Client: The target is the FliG C-terminal domain-containing flagellar motor switch protein of a Clostridiales bacterium, or possibly one domain of it. The site is a mostly helical surface, and the binder is a nanobody.

Target: MQLDNDTLRKLLELDDESFRSIIRKISIAAGADQAKTEAFASDVSGIKRSLSKMTPAQAEKILNTAGKEKSDEILRIIKGGR

Starting nanobody: EVQLVESGGGLVQAGGSLRLSCAASGRTSIIDAMGWFRQAPGKERTFVARIRWDDGSTYYADSVKGRFTISRDNAKNTVYLQMNSLKPEDTAIYYCAAMRYLSFLQPDIYWGQGTQVTVSS

This is the structural model for those sequences.
């Protein structure tokens, strides 16, 4: 499973509430505690802006730091994100 | 690489006010937002407020809206928390946080040492 331009674009095009929901799911899947998850969710537009500056390769490199099982789960969340 | 030093904590009576300060040093150019978290005895550290470094937009936990105000001085790399109408429930160690959004998964967070705020009835 790979993170590509189309997937990243669709993620960035979500409304803020849909994006926040996905970010919470990703944070939980990555093993973050409640404080880190709330910090992450507190600035959805800031996170979107940071993501928009990355290439798919850069974003995939960051995702892969979570390890294979977590990165695969996070990719499923991103691709299935509603 | 980012160091945070809080100040301004102390003992205050209910209904009183305190102003916390947090000065950032080190690689401050990487900071996307700064904020405050607090930890009451026996509880988890919880979010209080954050301010985005580039445009100054703010976000508050519901429990502090209308009573607390977060602000910044970018020239000094410092963030402030003005706490008004303090209640005993606000008693906690207050931690400054600097957030970096480069991580797609979650922000990198740098924590200060904490400053005690005690609100007596």
């Amino acid at each position: 499973m790979q993170l590509d331009n189309d997937t990243l674009r669709k993620l960035l095009e979500l409304d803020d509430e849909s994006f926040r929901s996905i970010i919470r799911k990703i944070s939980i899947a990555a093993g973050a505690d409640q404080a880190k998850t709330e910090a992450f969710a507190s600035d959805v537009s800031g996170i979107k802006r940071s993501l928009s500056k990355m290439t798919p390769a850069q974003a995939e490199k960051i995702l892969n730091t979570a390890g294979k099982e977590k990165s695969d789960e996070i990719l499923r969340i991103i691709k299935g994100g509603r | 690489e980012v160091q945070l030093v809080e100040s301004g904590g102390g003992l205050v009576q209910a209904g009183g006010s305190l102003r916390l300060s947090c000065a950032a040093s080190g690689r401050t150019s990487i900071i996307d937002a700064m904020g405050w978290f607090r930890q009451a005895p026996g509880k988890e550290r919880t979010f209080v407020a954050r301010i985005r470094w580039d445009d100054g937009s703010t976000y508050y936990a519901d429990s502090v809206k209308g009573r607390f105000t977060i602000s910044r001085d970018n020239a000094k790399n410092t963030v402030y928390l003005q706490m008004n109408s303090l209640k005993p429930e606000d008693t906690a160690i207050y931690y400054c946080a600097a957030m970096r959004y480069l991580s797609f998964l979650q922000p990198d967070i740098y924590w200060g040492q904490g400053t005690q705020v005690t609100v007596s009835s």

Consultant: All the structures and binding effects here come from computation rather than measurement. Numbering is sequential along each chain, not an antibody scheme. Each step edits the parent sequence, meaning the best nanobody so far.

Client: What do Arg50His in CDR2 and Phe104Val in CDR3 do?

Consultant: Computed binding goes down. In the parent sequence, Arg50 forms a salt bridge with target Asp43 and a hydrogen bond to the backbone of target Ser42, while Phe104 rests against target Ile26 and Leu51. Shorter side chains may not reach these partners, but the variant cannot be placed reliably.

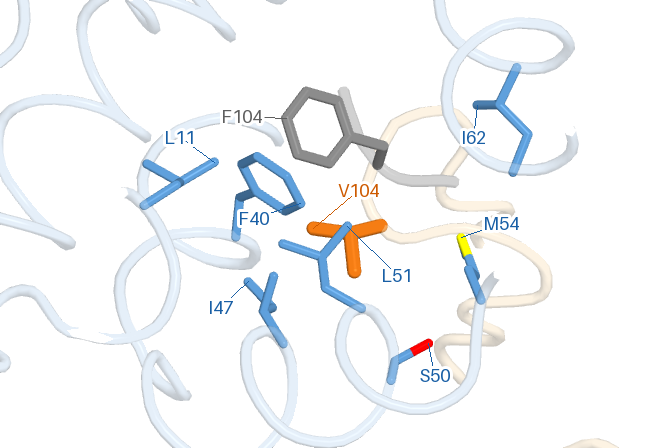
Phe104Val overlaid on the parent pose near target Ile47, Leu51 and Met54, with the old side chain gray, the new one orange and target residues blue. Throughout, dashed lines are the polar contacts of just the one model drawn; a bond that most other predictions lack is treated as absent in the text.

Client: And Arg50Tyr with Gln106Trp?

Consultant: This pair is expected to hurt. Gln106 in CDR3 only grazes target Ala32, Lys36 and Phe40, so it has little to lose, whereas tyrosine cannot replace Arg50's charge. That may be the cost, though the new contacts are uncertain.

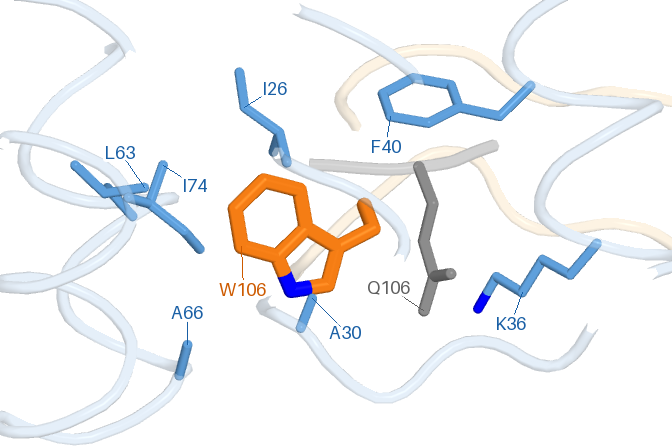
Gln106Trp near target Ala30, Lys36, Phe40 and Ala66.

Client: What about Phe104Trp with Gln106Phe?

Consultant: Predicted binding is essentially unchanged, so the parent sequence stays. Trp104 keeps target Leu51, trades Ile26 for Met54, Ala59, Ile62 and Ile78, and hydrogen-bonds to Ala59's backbone. Phe106 reaches target Ala30, Ile62 and Ala66. The contacts do not explain why this extra hydrophobic packing brings no gain.

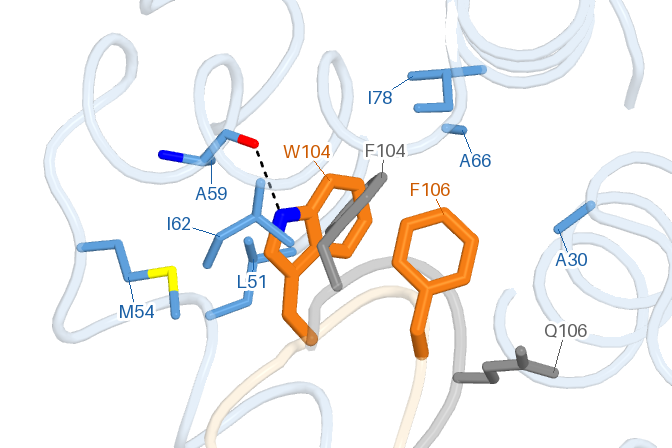
Phe104Trp and Gln106Phe with target Ala30, Leu51, Ala59 and Ile62.

Client: How do Leu105Val and Pro107Arg fare?

Consultant: Predicted binding is reduced. In CDR3, Pro107 lies against target Phe40, and Leu105 brushes a mostly nonpolar patch including target Ile26 and Ile62. A charge and a shorter side chain may suit that surface poorly, but the variant's position is unclear.

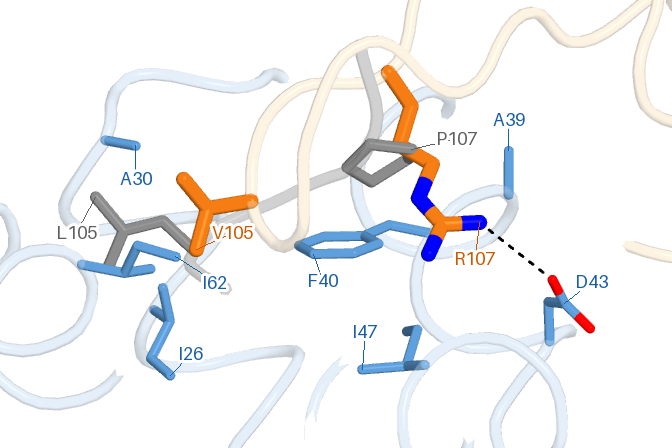
Leu105Val and Pro107Arg near target Ile26, Phe40 and Ile62.

Client: And Leu105Ile with Pro107Tyr?

Consultant: Computed binding stays about level, and neither edit is kept. Ile105 sits more firmly against target Ile26, Ile62 and Leu63. Tyr107 retains target Phe40 and hydrogen-bonds to the backbone of Lys36. However, binder Arg52 loses its hydrogen bond to target Ser45, perhaps offsetting these gains.

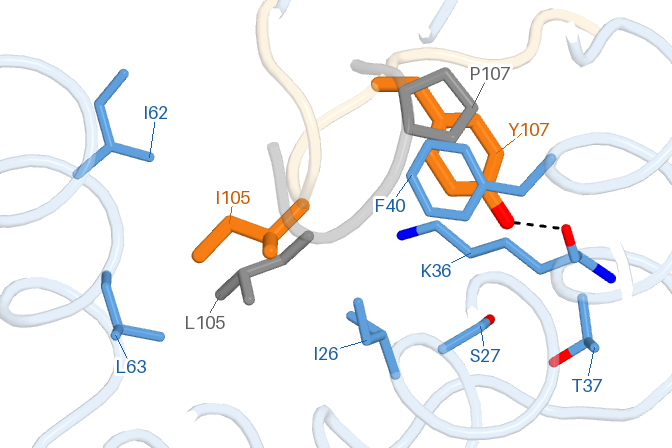
Leu105Ile and Pro107Tyr with target Ile26, Lys36, Phe40 and Leu63.

Client: What happens with Arg50Pro and Arg52Leu?

Consultant: Computed binding goes down sharply. Both CDR2 arginines form salt bridges with target Asp43, which neither replacement can do, and proline may also distort the strand. This is inference, as no dependable pose emerges.

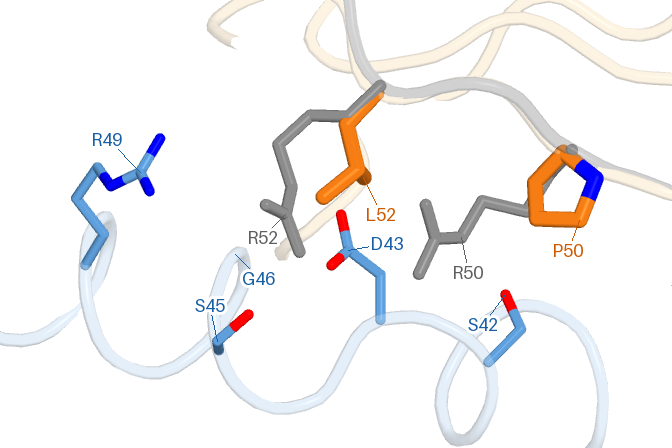
Arg50Pro and Arg52Leu overlaid on the parent pose beside target Ser42, Asp43 and Ser45.

Client: And Arg50Gln with Asp55Gly?

Consultant: These edits are expected to hurt. Asp55 in CDR2 has no stable target partner, and glutamine can hydrogen-bond but cannot balance the charge of target Asp43. With the new geometry uncertain, either the missing charge or a floppier loop could be responsible.

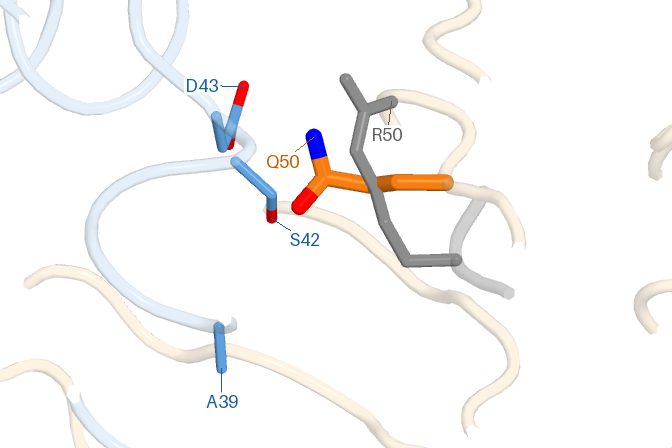
Arg50Gln beside target Ala39, Ser42 and Asp43.

Client: What about Met99Gln and Tyr101Leu in CDR3?

Consultant: Predicted binding is reduced. Met99 covers target Ala39, while Tyr101 hydrogen-bonds to target Asp43 and lies along Gly46 and Ile47. Glutamine is more polar than methionine, and leucine lacks tyrosine's ring and hydroxyl. Either could matter, but the new arrangement is unresolved.

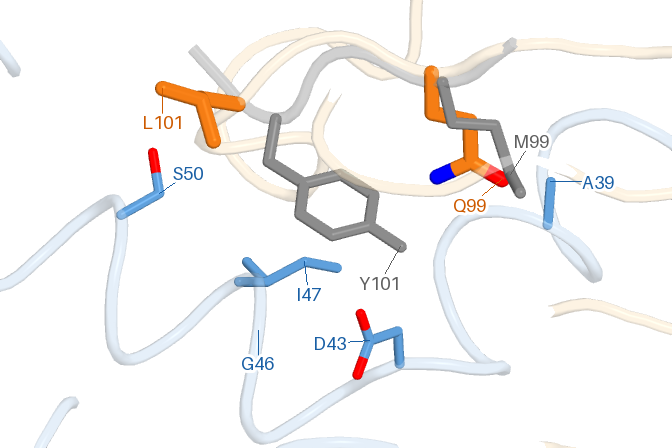
Met99Gln and Tyr101Leu overlaid on the parent pose near target Ala39, Asp43 and Ile47.

Client: How about Gln106Tyr with Asp108Asn?

Consultant: Computed binding goes up, and this becomes the parent sequence. Where glutamine made glancing contact, Tyr106 settles against target Ala30, Thr65 and Ala66. Position 108, previously unengaged, now skims target Phe40, which binder Ser103 also meets. The ring plausibly covers those small target side chains well, though the two edits share the credit.

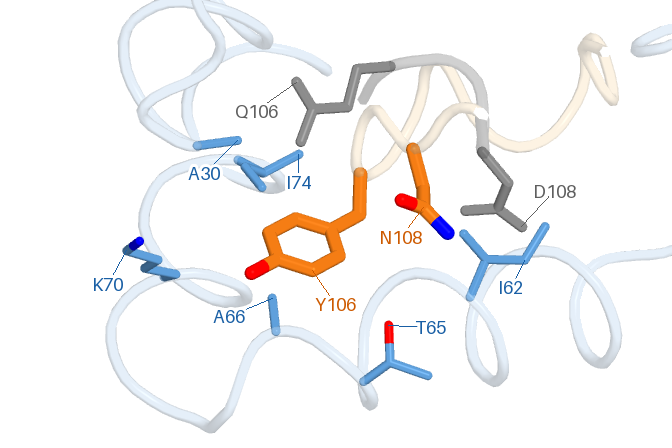
Gln106Tyr and Asp108Asn near target Ala30, Thr65 and Ala66, with the old binder overlaid on the new pose.

Client: What do Arg52Tyr and Tyr101Arg do?

Consultant: They are expected to hurt badly. Arg52's salt bridge and Tyr101's hydroxyl both engage target Asp43, and both are removed. An arginine at 101 apparently does not compensate, although the modelled placement is unreliable.

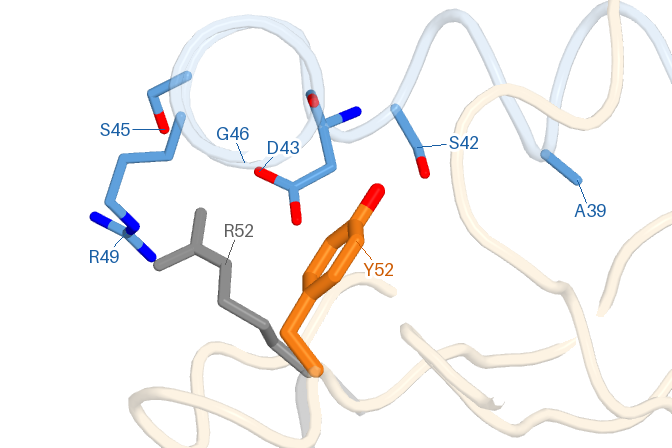
Arg52Tyr overlaid on the parent pose near target Asp43, Ser45 and Arg49.

Client: And Tyr101Phe with Ile109Asp?

Consultant: Predicted binding is greatly reduced. Phenylalanine lacks the hydroxyl that bonds to target Asp43, and aspartate puts a charge where Ile109 in CDR3 leans on target Lys36 and Phe40. Both are plausible costs, with no trustworthy structure to distinguish them.

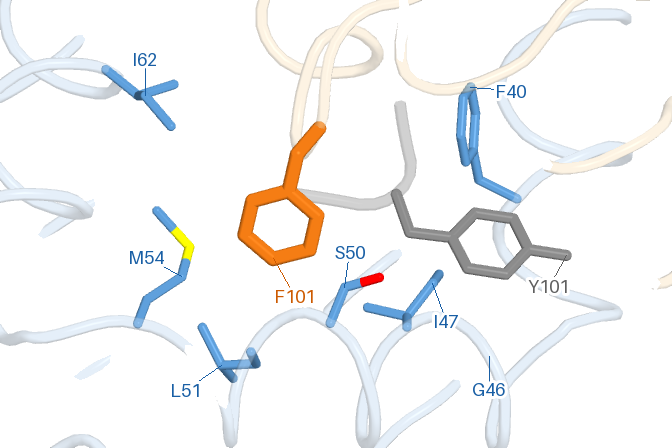
Tyr101Phe near target Phe40, Gly46 and Ile47.

Client: What comes of Met99Ser with Leu105Phe?

Consultant: Computed binding falls steeply. In the current parent sequence, Met99 touches target Ala39 and Phe40, and Leu105 touches target Ala59. Serine may leave a gap and phenylalanine may crowd its neighbours, but how this variant sits is uncertain.

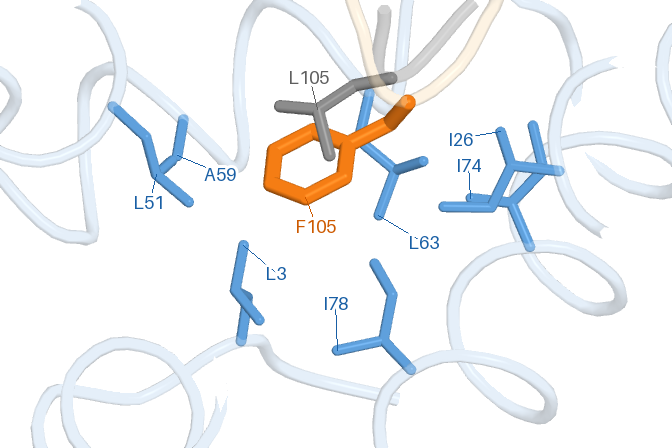
Leu105Phe among target Ile26, Ala59, Leu63 and Ile74.

Client: And Ser103Asn with Pro107Leu?

Consultant: This step is expected to help, and both edits join the parent sequence. Leu107 keeps proline's contacts with target Ser27 and Phe40 and exchanges Ala32 for Ile26 and Lys36. It also makes a backbone hydrogen bond to Lys36, possibly because leucine has the amide hydrogen that proline lacks. Asn103 touches target Phe40 more lightly than serine did. Elsewhere, binder Arg100 and Tyr106 gain target Ile62, while Arg50 loses its salt bridge, so that bond seems dispensable in this setting.

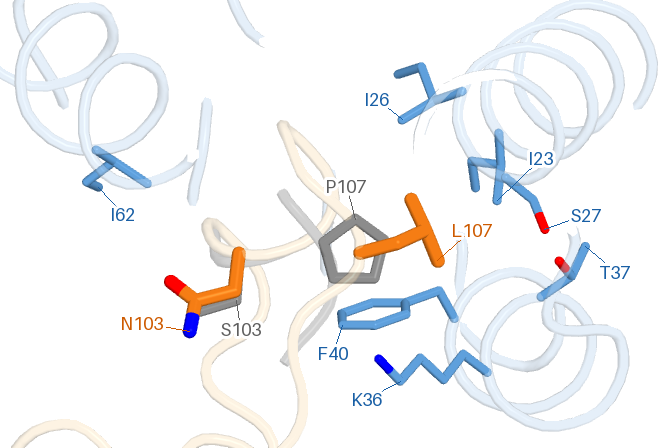
Ser103Asn and Pro107Leu with target Ile26, Lys36, Phe40 and Ile62.

Client: What about Tyr101Gln with Leu107Phe?

Consultant: Computed binding goes down. The pose shifts, and Gln101 keeps only target Ile47, losing the hydrogen bond to Asp43. Phe107 meets target Lys36, Ala39 and Phe40 but gives up Ile26, Ser27 and the backbone bond. Either set of losses could account for the drop.

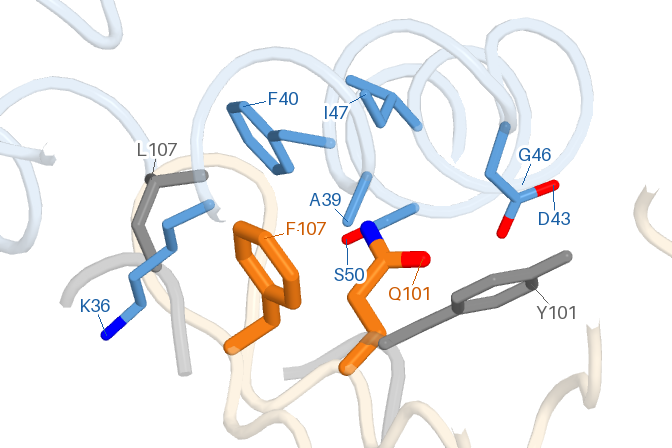
Tyr101Gln and Leu107Phe near target Lys36, Phe40 and Ile47, with the old binder overlaid on the new pose.

Client: How do Asp54Ser and Asn108Lys fare?

Consultant: Predicted binding is improved, giving a new parent sequence. Neither new side chain holds a lasting contact, and Asp54's salt bridge from CDR2 to target Arg49 disappears. The nanobody shifts: its Tyr59 gains a hydrogen bond to target Arg20, Phe47 and Arg50 press against target Ser42, and Phe37 and Phe47 leave target Ala39. Binder Tyr101 now bonds to Ala39's backbone. The benefit may come indirectly from this reseating.

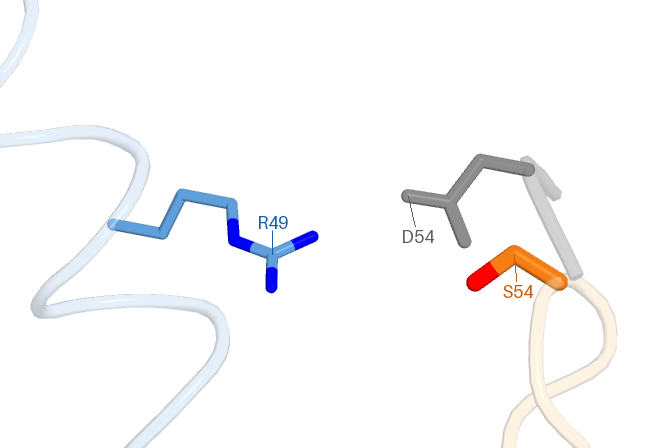
Asp54Ser beside target Arg49.

Client: And Ser29Asp with Tyr101Leu?

Consultant: Together they are expected to hurt considerably. Position 29 in CDR1 has no regular target partner before or after. Leu101 keeps target Phe40 and gains Ile47 but cannot make tyrosine's hydrogen bond to Ala39, a likely cost. Binder Leu107 and Ile109 also lose target Lys36 and Ala35, respectively.

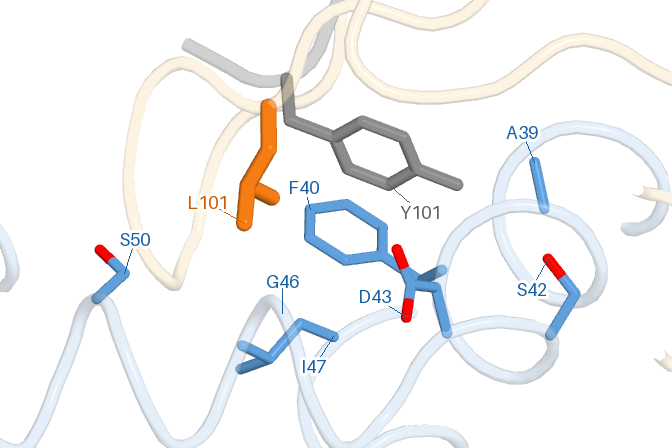
Tyr101Leu near target Ala39, Phe40 and Ile47.

Client: What if Tyr101Leu comes with Asp55Glu?

Consultant: Predicted binding is much reduced. In a shifted pose, position 101 leaves target Ala39 and Phe40 for Ser50 and Met54. Previously unengaged position 55 gains a salt bridge to target Arg49 but approaches the like-charged Asp43, which may offset it.

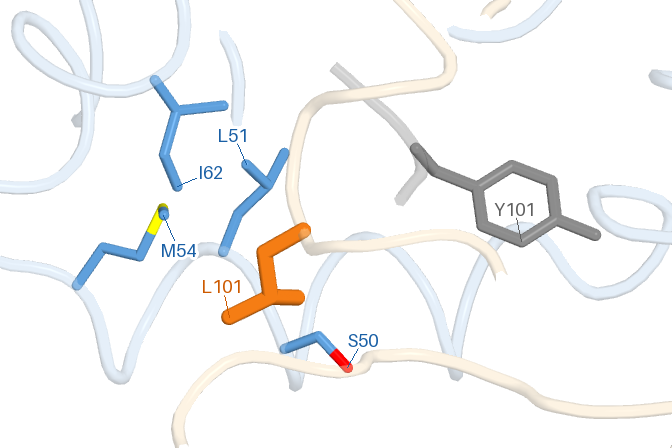
Tyr101Leu near target Ser50 and Met54, with the old binder overlaid on the new pose.

Client: And Tyr101Leu with Leu102Thr?

Consultant: Computed binding goes far down. Neither residue at 102 engages the target consistently, while Leu101 touches target Phe40 and Ile47 without the bond to Ala39. Tyr101Leu never appears alone, but its poor showing with different partners makes it the probable cause.

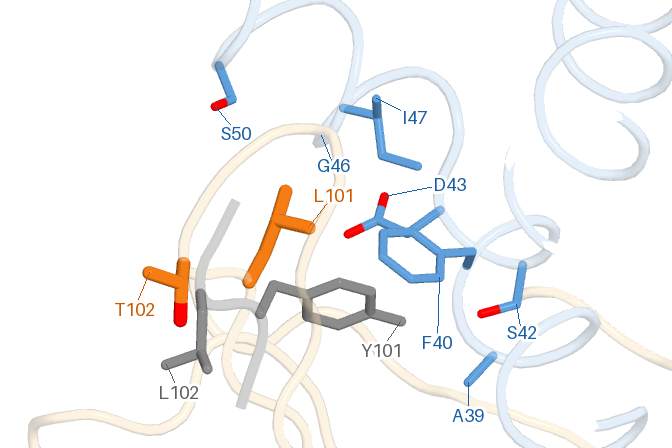
Tyr101Leu and Leu102Thr near target Ala39, Phe40 and Ile47.

Client: Which design is best overall?

Consultant: The one carrying Asp54Ser, Ser103Asn, Gln106Tyr, Pro107Leu and Asp108Lys, the last by way of asparagine. Its predicted binding is far better than the starting nanobody's, and its interface is modelled with confidence.

Final nanobody: EVQLVESGGGLVQAGGSLRLSCAASGRTSIIDAMGWFRQAPGKERTFVARIRWSDGSTYYADSVKGRFTISRDNAKNTVYLQMNSLKPEDTAIYYCAAMRYLNFLYLKIYWGQGTQVTVSS

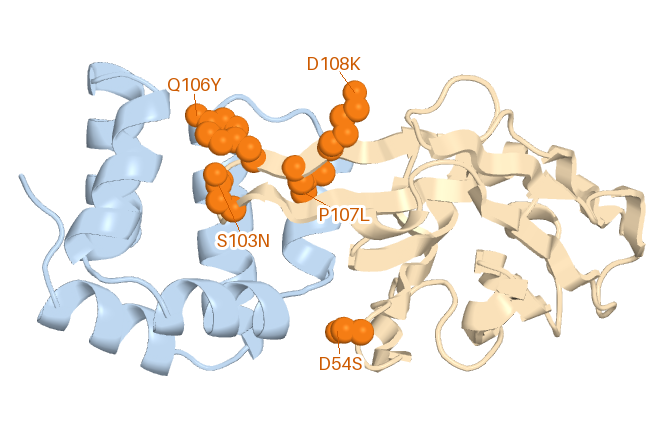
The final complex, with the target pale blue, the binder pale orange and side chains that differ from the start as orange spheres.

Client: So what does this target want from a binder?

Consultant: The predictions favor a polar anchor beside a broad hydrophobic contact. In CDR2, Arg50 and Arg52 both form salt bridges with target Asp43 in the final model, and Tyr59 hydrogen-bonds to target Arg20. In CDR3, Tyr101 offers a ring for target Phe40 and a hydrogen bond for Ala39's backbone.

Nonpolar side chains carry most of the rest: Met99 on target Ala39, Phe104 and Leu105 around target Leu51, Ile62 and Leu63, and Leu107 and Ile109 along the target helix from Ala35 to Phe40. Tyr106 adds a hydrogen bond to target Thr65, with support from framework aromatics Phe37, Phe47 and Trp111.

Because the edits come in pairs, preferences at single positions are inferences. Still, the predictions argue against replacing Arg50, Arg52 or Tyr101, making 99 polar, or putting charge at 107 or 109. Nor do they reward bulk as such, since larger aromatics can add contacts without improving computed binding.